# Side-chain swaps in a nanobody against a Halomonas exonuclease domain-containing protein

A leucine on a loop near the N terminus marks the site examined on the target, an exonuclease domain-containing protein from Halomonas. Acidic residues lie on strands close by, so the surface offers both hydrophobic contact and negative charge. All structures and binding effects described here are computed estimates, and none has been tested experimentally.

Target sequence: MDILAASDFPLITFIDIEASGLHQPNSYPIEVGWADTLGNSDGFLIRPLEDWAHWSPTAEAIHGIKRRELFDKGLPVDRAAELLNNMLGCEVVFCDGLDSDHFWLNRLYEAASVAPSFELADFHQLHKLLSKQHMLSLQRVLKDLAIPHRAKADAERYAKAVLASYSNYGAC

Starting nanobody (VHH): QLQLVESGGGLVQAGGSLRLSCTASGSTRAMGWFRQGPGKEREFVAVIKVNSGNTYYVDSVKGRFTISRDNAKNTLYLQMNSLKSEDTAVYYCAAIEPLSVFFDYWGKGTRVTVSS

Computed backbone of the complex, before any changes:
Amino acid sequence: MDILAASDFPLITFIDIEASGLHQPNSYPIEVGWADTLGNSDGFLIRPLEDWAHWSPTAEAIHGIKRRELFDKGLPVDRAAELLNNMLGCEVVFCDGLDSDHFWLNRLYEAASVAPSFELADFHQLHKLLSKQHMLSLQRVLKDLAIPHRAKADAERYAKAVLASYSNYGAC
Amino acid sequence: QLQLVESGGGLVQAGGSLRLSCTASGSTRAMGWFRQGPGKEREFVAVIKVNSGNTYYVDSVKGRFTISRDNAKNTLYLQMNSLKSEDTAVYYCAAIEPLSVFFDYWGKGTRVTVSS
């Protein structure tokens, strides 16, 4: 069994955002998480502004985060945005659900009055970087992995799927 | 066309230290060190992301090796301490160019020999 050859090992960073609900005009980000294919990952809750009052019980049933936890454990928006910029730098970061994630990230950064240092790309843009065979393998692996519905763990799921896709392919 | 030039290899006694350098001719997204020991496949050693500074090390070198970068000089370093005979290898600098995810650019390598 080969140790993964350097030329076959992609370095990709994924991001995921949980929100107060799906209704974009009123919803806001509540949790952000990221992971890369090197095994680095992090995530945190975001403390809502006073006028961020939207809350979907349907969304809560999925992510399991209580609104009170955001006030108890969440970072203020300016510290959340600054921390995320420090962690991600100027990278291109991949997400599933680009329109929604872009909206919620914009809402965070507008509230923090700073600009993001990184760029978002849709997960499907990986077609341009990975072979068709690896993309198909990645999608198969993702289908078999449980979806935790928490931002850090969801980002880790994508990173793990990439690693699994390259381990199985390269090991043949 | 990205060019990578390593230096700093040599012969060193077990327990000793050595510092490798690698200069890149252009912009990179990430730079790393790989090594190939006698009769072995090339293996990952350490990587640094240029923009964030995030690093990752293979378990066998954690606590002994430190990867770092001087962004102004576009130069990558590997500080190798507490060297063991198992660290004997040709060490390769490698890079990922912007907008890519693969280590497509490689130096010619610099030899490190750790004598017991």
């Amino acid at each position: 069994m080969d140790i993964l050859a350097a030329s076959d090992f992609p370095l990709i960073t994924f991001i995921d955002i949980e929100a107060s609900g799906l209704h974009q005009p009123n919803s806001y980000p509540i949790e952000v998480g990221w992971a890369d294919t090197l095994g680095n990952s992090d995530g945190f809750l975001i403390r809502p502004l006073e006028d961020w009052a939207h809350w979907s019980p349907t969304a809560e049933a999925i992510h399991g985060i209580k609104r009170r936890e955001l006030f108890d454990k969440g970072l203020p928006v300016d510290r959340a945005a600054e921390l995320l910029n420090n962690m991600l730098g100027c990278e291109v970061v991949f997400c599933d659900g680009l329109d929604s994630d872009h909206f919620w990230l914009n809402r965070l950064y507008e509230a923090a009055s700073v600009a993001p240092s990184f760029e978002l790309a849709d997960f499907h843009q990986l077609h341009k970087l990975l072979s068709k065979q690896h993309m198909l393998s990645l999608q198969r692996v993702l289908k078999d992995l449980a979806i935790p519905h928490r931002a850090k763990a969801d980002a880790e799921r994508y990173a793990k799927a990439v690693l699994a896709s390259y381990s199985n392919y390269g090991a043949c | 066309q990205l060019q990578l030039v390593e230096s700093g290899g040599g012969l060193v006694q077990a327990g000793g230290s050595l510092r490798l350098s690698c200069t890149a001719s252009g912009s990179t997204r990430a730079m790393g060190w790989f090594r190939q020991g006698p009769g072995k496949e090339r293996e990952f050693v350490a990587v640094i992301k240029v923009n964030s500074g995030n690093t990752y090390y293979v378990d066998s070198v954690k606590g002994r090796f430190t990867i770092s970068r001087d962004n102004a000089k576009n130069t990558l370093y590997l500080q190798m301490n507490s060297l063991k005979s198992e660290d004997t290898a040709v060490y390769y600098c490698a890079a990922i160019e912007p907008l890519s995810v693969f280590f497509d650019y490689w130096g010619k390598g610099t030899r490190v020999t750790v004598s017991s």

Numbering is sequential along each chain and follows no antibody scheme. In the starting model, binder R29, K49, I96 and V101 gather around that leucine, target L11, while binder V47 and Y56 rest on target L38. Each trial applies one or more swaps to the template, the best design up to that point.

## Trial 1: N51Q/V101L/F102K

N51Q lengthens a CDR2 residue lying against target C90. In CDR3, V101L enlarges a valine that touches target P10, L11, I12 and L129, and F102K puts a charge where a ring meets target D8, F9, P10, L130 and Y166. The variant ranks worse and is set aside. It cannot be placed reliably on the target. Lysine may suit the largely hydrophobic patch poorly, but the swaps are not tested separately.

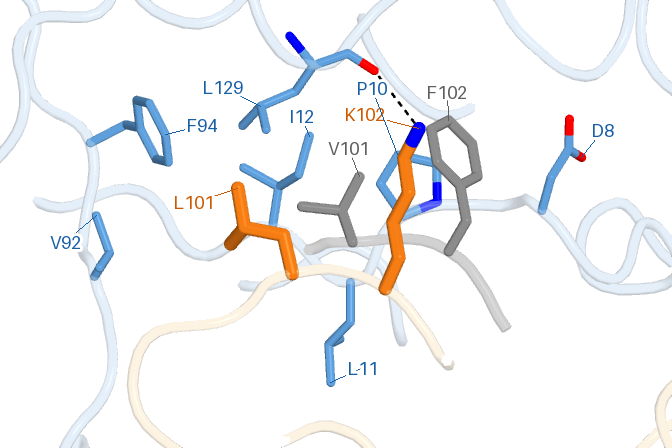
V101L/F102K near target P10, L11, I12 and L129, with old side chains gray, new ones orange and target residues blue. In every panel, a dashed line is a polar contact in that particular model; some don't hold up in repeat predictions, and the text doesn't count them.

## Trial 2: A30Y

Binder A30 in CDR1, which only grazes target L11, becomes tyrosine. The result is expected to be a weaker binder. The ring lies against target L11 and the nanobody shifts, bringing its F44 and Y56 onto target L4. Binder R29 and K49 lose their packing on target L11, and K49 its hydrogen bond to target T13, which suggests that the ring crowds its neighbors.

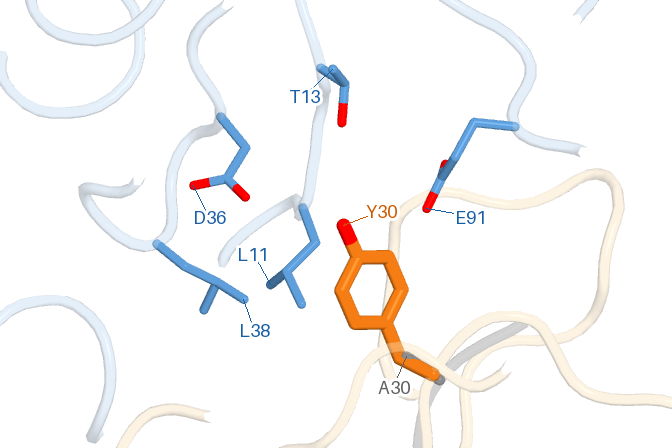
A30Y with target L11, T13, D36, L38 and E91.

## Trial 3: F103T

Threonine replaces binder F103, a CDR3 residue in marginal contact with target S7 and F9. This design ranks far worse, and its position on the target is uncertain. Such light contacts do not explain the loss. The ring may instead support the shape of CDR3.

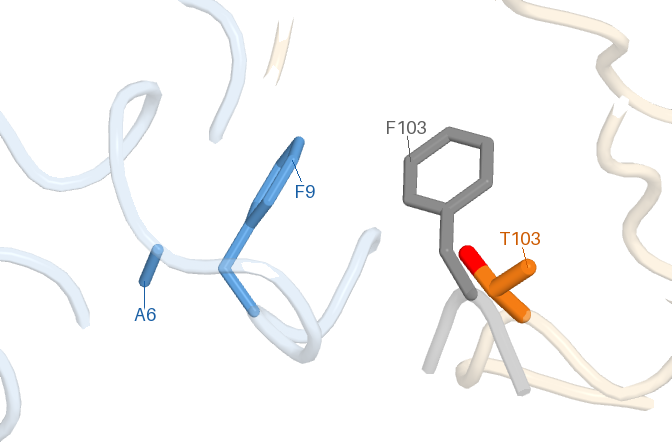
F103T beside target A6 and F9.

## Trial 4: K49R

Binder K49 forms salt bridges with target D36 and E91, hydrogen-bonds to T13 and touches L11. Swapping it for arginine keeps the charge. The variant is expected to be a far weaker binder, and no dependable model of the complex emerges. The broad guanidinium group probably fits poorly where lysine's compact amine sits among the target's strand residues.

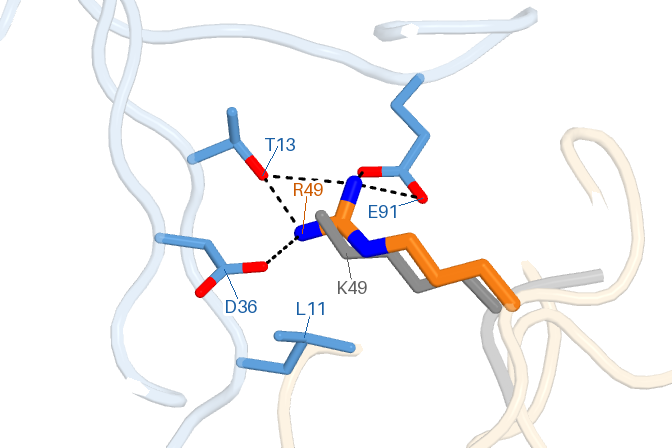
K49R among target L11, T13, D36 and E91.

## Trial 5: N54L

In CDR2, binder N54 hydrogen-bonds to the backbone of target M87, which a leucine side chain cannot do. N54L ranks better and becomes the template. The leucine lies against target strand residues W34 and N40, and binder S52 now touches target M87. Covering part of the tryptophan appears to be worth more than the hydrogen bond.

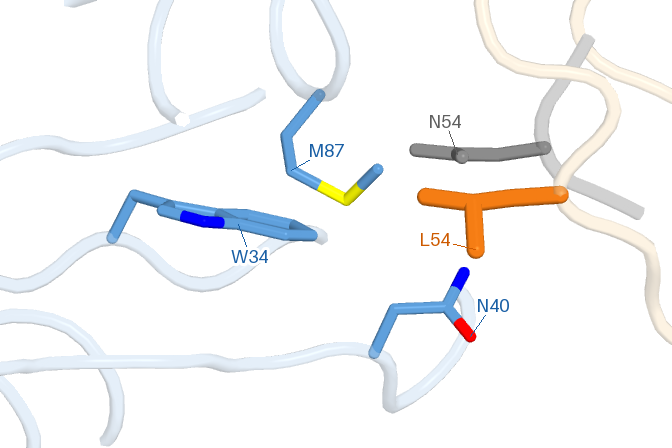
N54L with target W34, N40 and M87.

## Trial 6: A30Y

Tyrosine again replaces binder A30, which skims target L11, this time in the template carrying L54. The design ranks worse. The tyrosine reaches target L11, L38 and E91 and hydrogen-bonds to E91, yet binder R29 and K49 once more lose their packing on target L11. The added contacts apparently do not repay the disturbance.

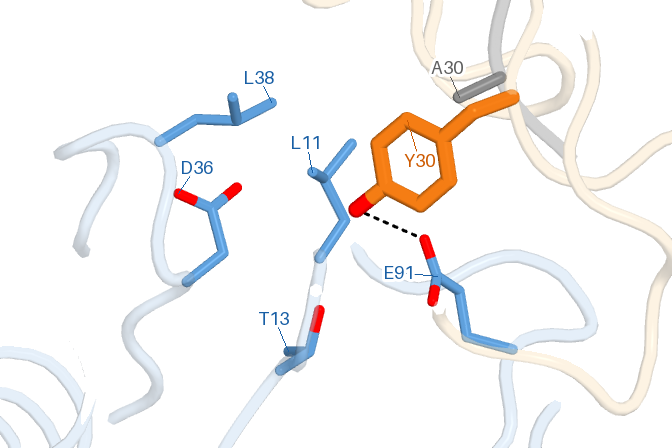
A30Y shown against target L11, T13, D36, L38 and E91.

## Trial 7: K49Q/I96M/F103I

K49Q removes the charge paired with target D36 and E91, I96M alters a side chain resting on target L11, and F103I replaces a ring that brushes target S7. The combination ranks far worse and yields no trustworthy placement. Single swaps at binder positions 49 and 103 make both plausible causes, though the share of each is unknown.

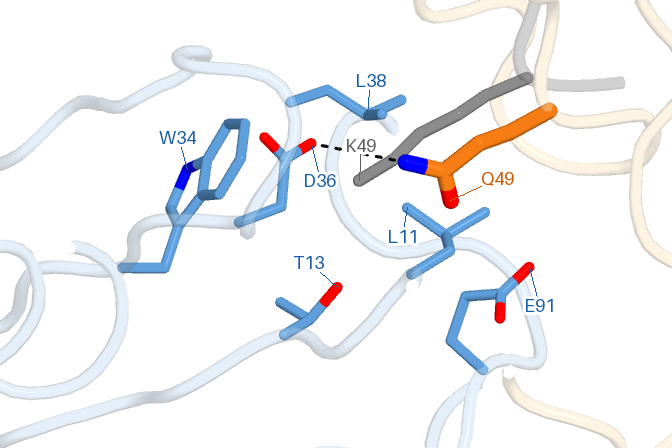
K49Q near target L11, T13, D36 and E91.

## Trial 8: R29D

Binder R29 lies against target L11 and E91, with a hydrogen bond to the backbone of the first and a salt bridge to the second. Aspartate shortens it and reverses its charge. A weaker binder is expected. The new residue keeps no stable contact with the target, likely because it is too short and is repelled by target E91.

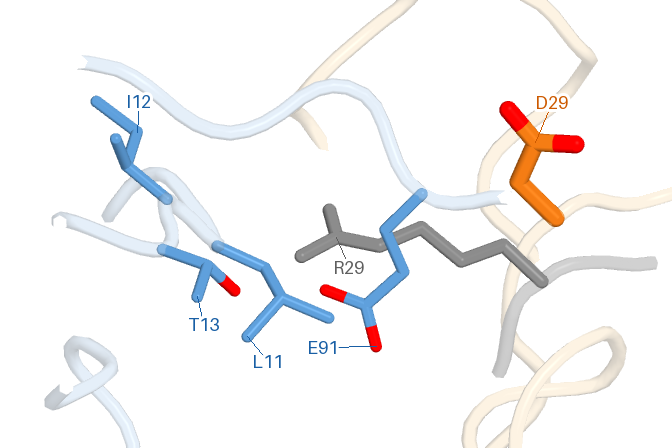
R29D with target L11, I12, T13 and E91.

## Trial 9: N51D/V101I

N51D charges a residue that, in this template, scarcely reaches target G89 and C90. V101I adds a carbon against target P10, L11, I12 and L129. The pair ranks better, and both swaps join L54 in the template. Binder D51 rests on target G89 and hydrogen-bonds to the C90 backbone. Binder I101 keeps the valine's contacts, including a backbone hydrogen bond to target L11, although binder K49 loses its packing there. The gain could come from the new bond, a fuller fit by isoleucine, or both.

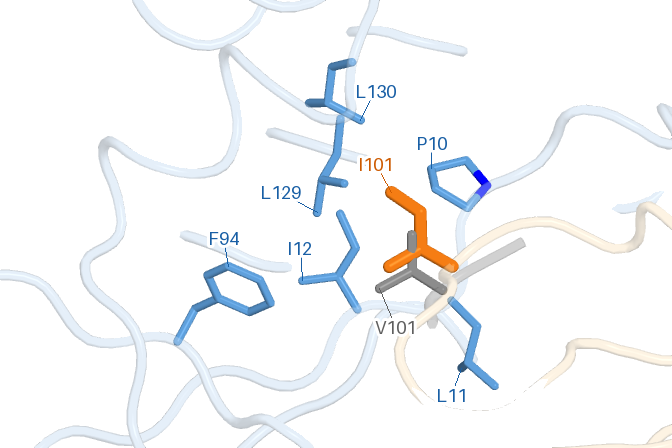
V101I among target P10, L11, I12, F94, L129 and L130.

## Trial 10: R29I/I101L/F103E

R29I removes the arginine that spans target L11 and E91. I101L moves the branch point of a side chain beside target P10, L11, I12 and L129, and F103E places an acid near target S7. This variant is expected to be a much weaker binder. Its binding position is unresolved. Loss of the binder's F103 ring may be enough, as in trial 3, but the other swaps could contribute.

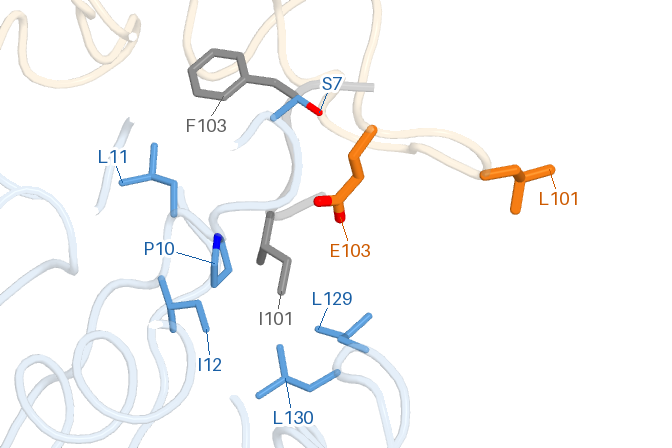
I101L/F103E laid onto the earlier design's pose, with target S7, P10, L11, I12 and L129.

## Trial 11: L54K

Lysine takes the place of binder L54, which covers target W34 and N40. The swap ranks far worse. The lysine only brushes target N40, while binder D51 loses its packing on target G89 and binder S52 comes off target M87. A hydrophobic side chain on the tryptophan thus seems to help seat the rest of CDR2.

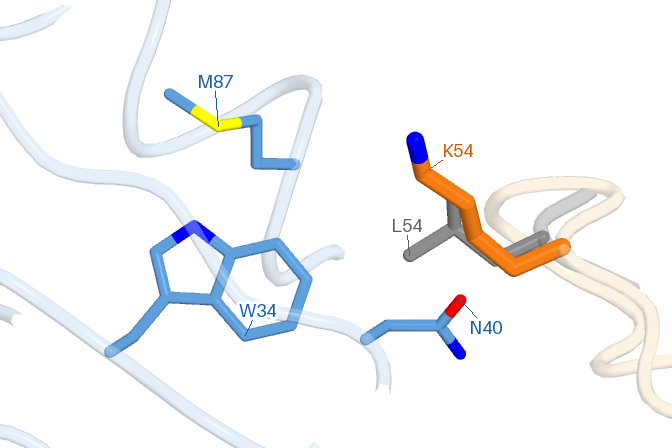
L54K with target W34, N40 and M87.

## Trial 12: D51V

Binder D51, which touches target G89 and hydrogen-bonds to the C90 backbone, becomes valine. The design is expected to be a stronger binder and is adopted as the template. The valine gives up the bond but fits against target N86, G89 and C90. Binder L99 gains a backbone hydrogen bond with target C90, and binder R29 bonds to target T13 and packs against E91. A small neutral residue may let this target loop settle closer, with less repulsion near E91.

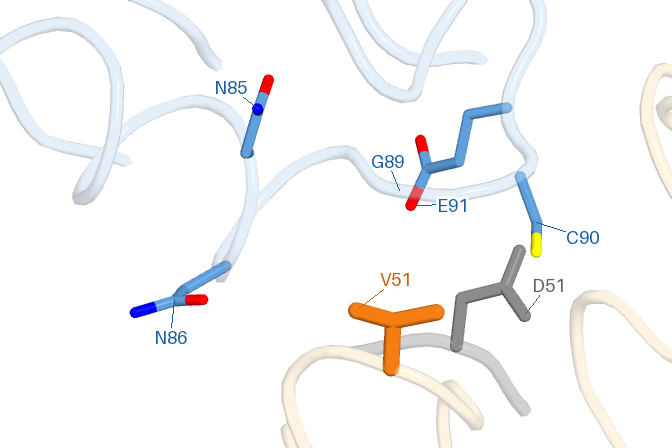
D51V beside target N85, N86, G89, C90 and E91.

## Trial 13: V47F/L54N/Y56L

V47F enlarges a residue on target L38, L54N restores asparagine opposite target W34 and N40, and Y56L removes a ring from target L4 and L38. Together they rank far worse, with no reliable arrangement of the complex. Undoing the gain of trial 5 probably contributes, while the effect of the other swaps cannot be separated out.

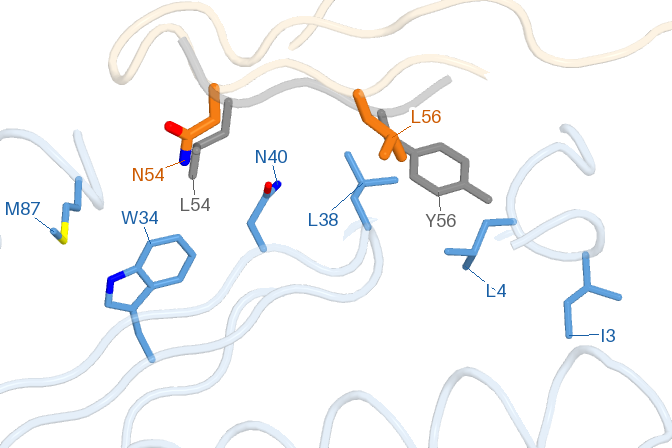
L54N/Y56L near target L4, W34, L38, N40 and M87.

## Trial 14: I96T

Binder I96 rests on target L11, and threonine keeps its branching in a smaller, more polar form. The variant ranks worse. The threonine makes no lasting target contact, and binder V51 and W106 lose target N86 and S7, respectively. Binder K49 gains contact with target T13 and D36, and binder I101 with target F94, but this apparently does not offset the lost hydrophobic cover on target L11.

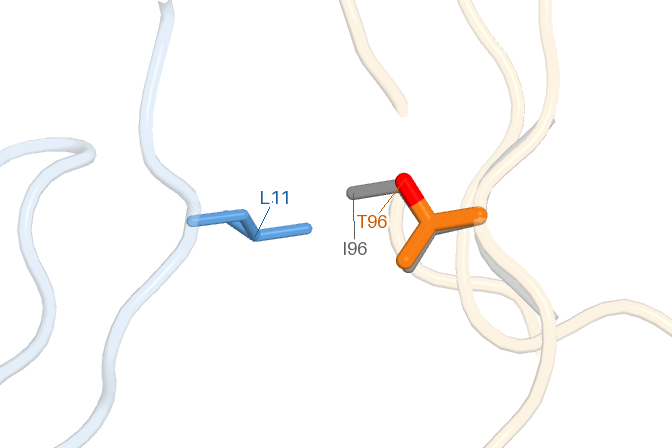
I96T next to target L11.

## Trial 15: K49D

Aspartate replaces binder K49, which here bridges target D36 and E91 and touches L38. The expected result is a far weaker binder, and the model gives no credible placement. The likely cause is that the salt bridges give way to repulsion between carboxylates.

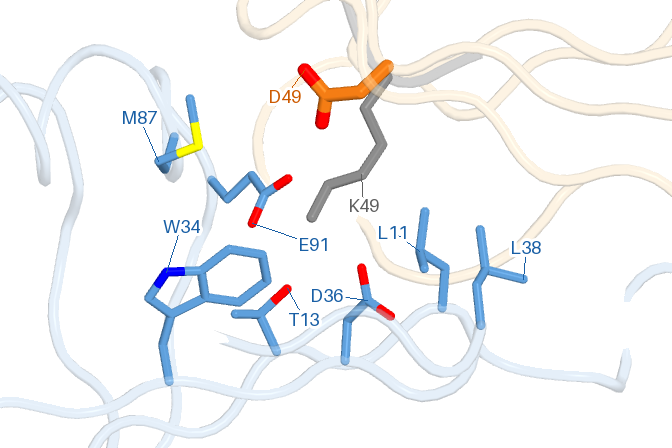
K49D among target L11, T13, D36, L38 and E91.

## Trial 16: Y56W/L99F/S100E

Y56W enlarges the ring on target L4 and L38. L99F makes an aromatic of a residue that touches target E91 and E119 and shares a backbone hydrogen bond with C90. S100E changes a residue with no persistent target contact. The set ranks better and is carried into the template.

Binder F99 keeps the leucine's contacts and adds packing on target C90, binder W56 touches only target L38, and binder E100 stays free. Binder K49 regains target L11 and T13, while binder R29 loses its bond to T13 and binder I101 its packing on L11. The larger ring at position 99 is a plausible contributor, but no variant isolates it.

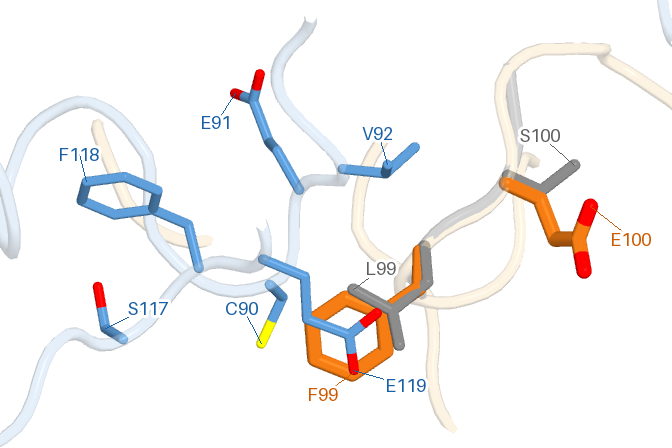
L99F/S100E with target C90, E91, V92 and E119.

## Trial 17: R29M

Binder R29 now touches target L11, C90 and E91, hydrogen-bonding to the L11 backbone and forming a salt bridge with E91. Methionine offers a long side chain without the charge. The variant ranks about the same, and the template keeps arginine. The methionine lies on target C90 and E91, and binder K49 adds packing on that glutamate. In this template, reach and packing appear able to stand in for the polar bonds.

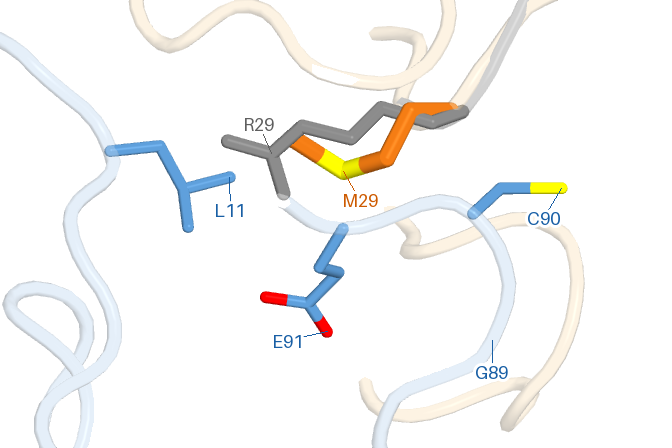
R29M beside target L11, G89, C90 and E91.

## The resulting design and the preferences of the site

The best design is that of trial 16. It carries N51V/N54L/Y56W/L99F/S100E/V101I and is expected to be a far stronger binder than the starting nanobody.

Final sequence: QLQLVESGGGLVQAGGSLRLSCTASGSTRAMGWFRQGPGKEREFVAVIKVVSGLTWYVDSVKGRFTISRDNAKNTLYLQMNSLKSEDTAVYYCAAIEPFEIFFDYWGKGTRVTVSS

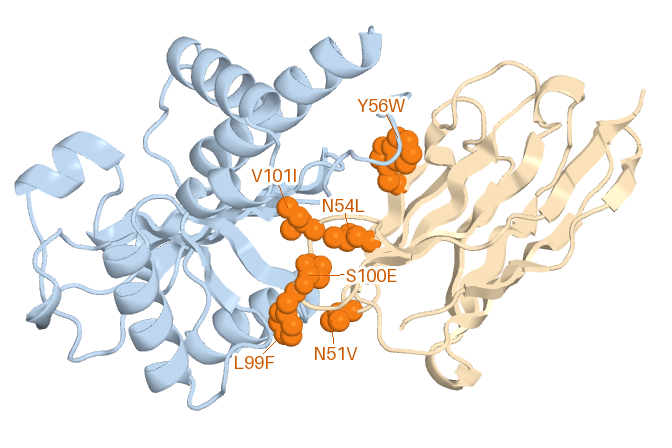
The whole final complex, with the target pale blue, the binder pale orange and side chains that differ from the start as orange spheres.

At the center of the interface, the predictions favor lysine at binder position 49, paired with target D36 and E91. Around target L11 they favor a hydrophobic residue at binder position 96 and a small one at 30. Binder I101 and F102 cover target P10 and L129, with I101 also bonded backbone to backbone with target L11. Binder position 29 appears to need length more than positive charge.

The clearest predicted gains come from nonpolar residues in CDR2: leucine at 54 on target W34, and valine at 51 against target N86, G89 and C90. Each ranks above a polar residue that makes a hydrogen bond. Binder W56 on target L38 and binder F99 on target C90 are supported only as a group with E100, and I101 likewise arrives with another swap.

The predictions disfavor an acid at binder position 29 or 49, arginine at 49, lysine at 54, threonine at 96 and tyrosine at 30, even when that ring adds contacts. They also favor keeping binder F103, although it hardly meets the target.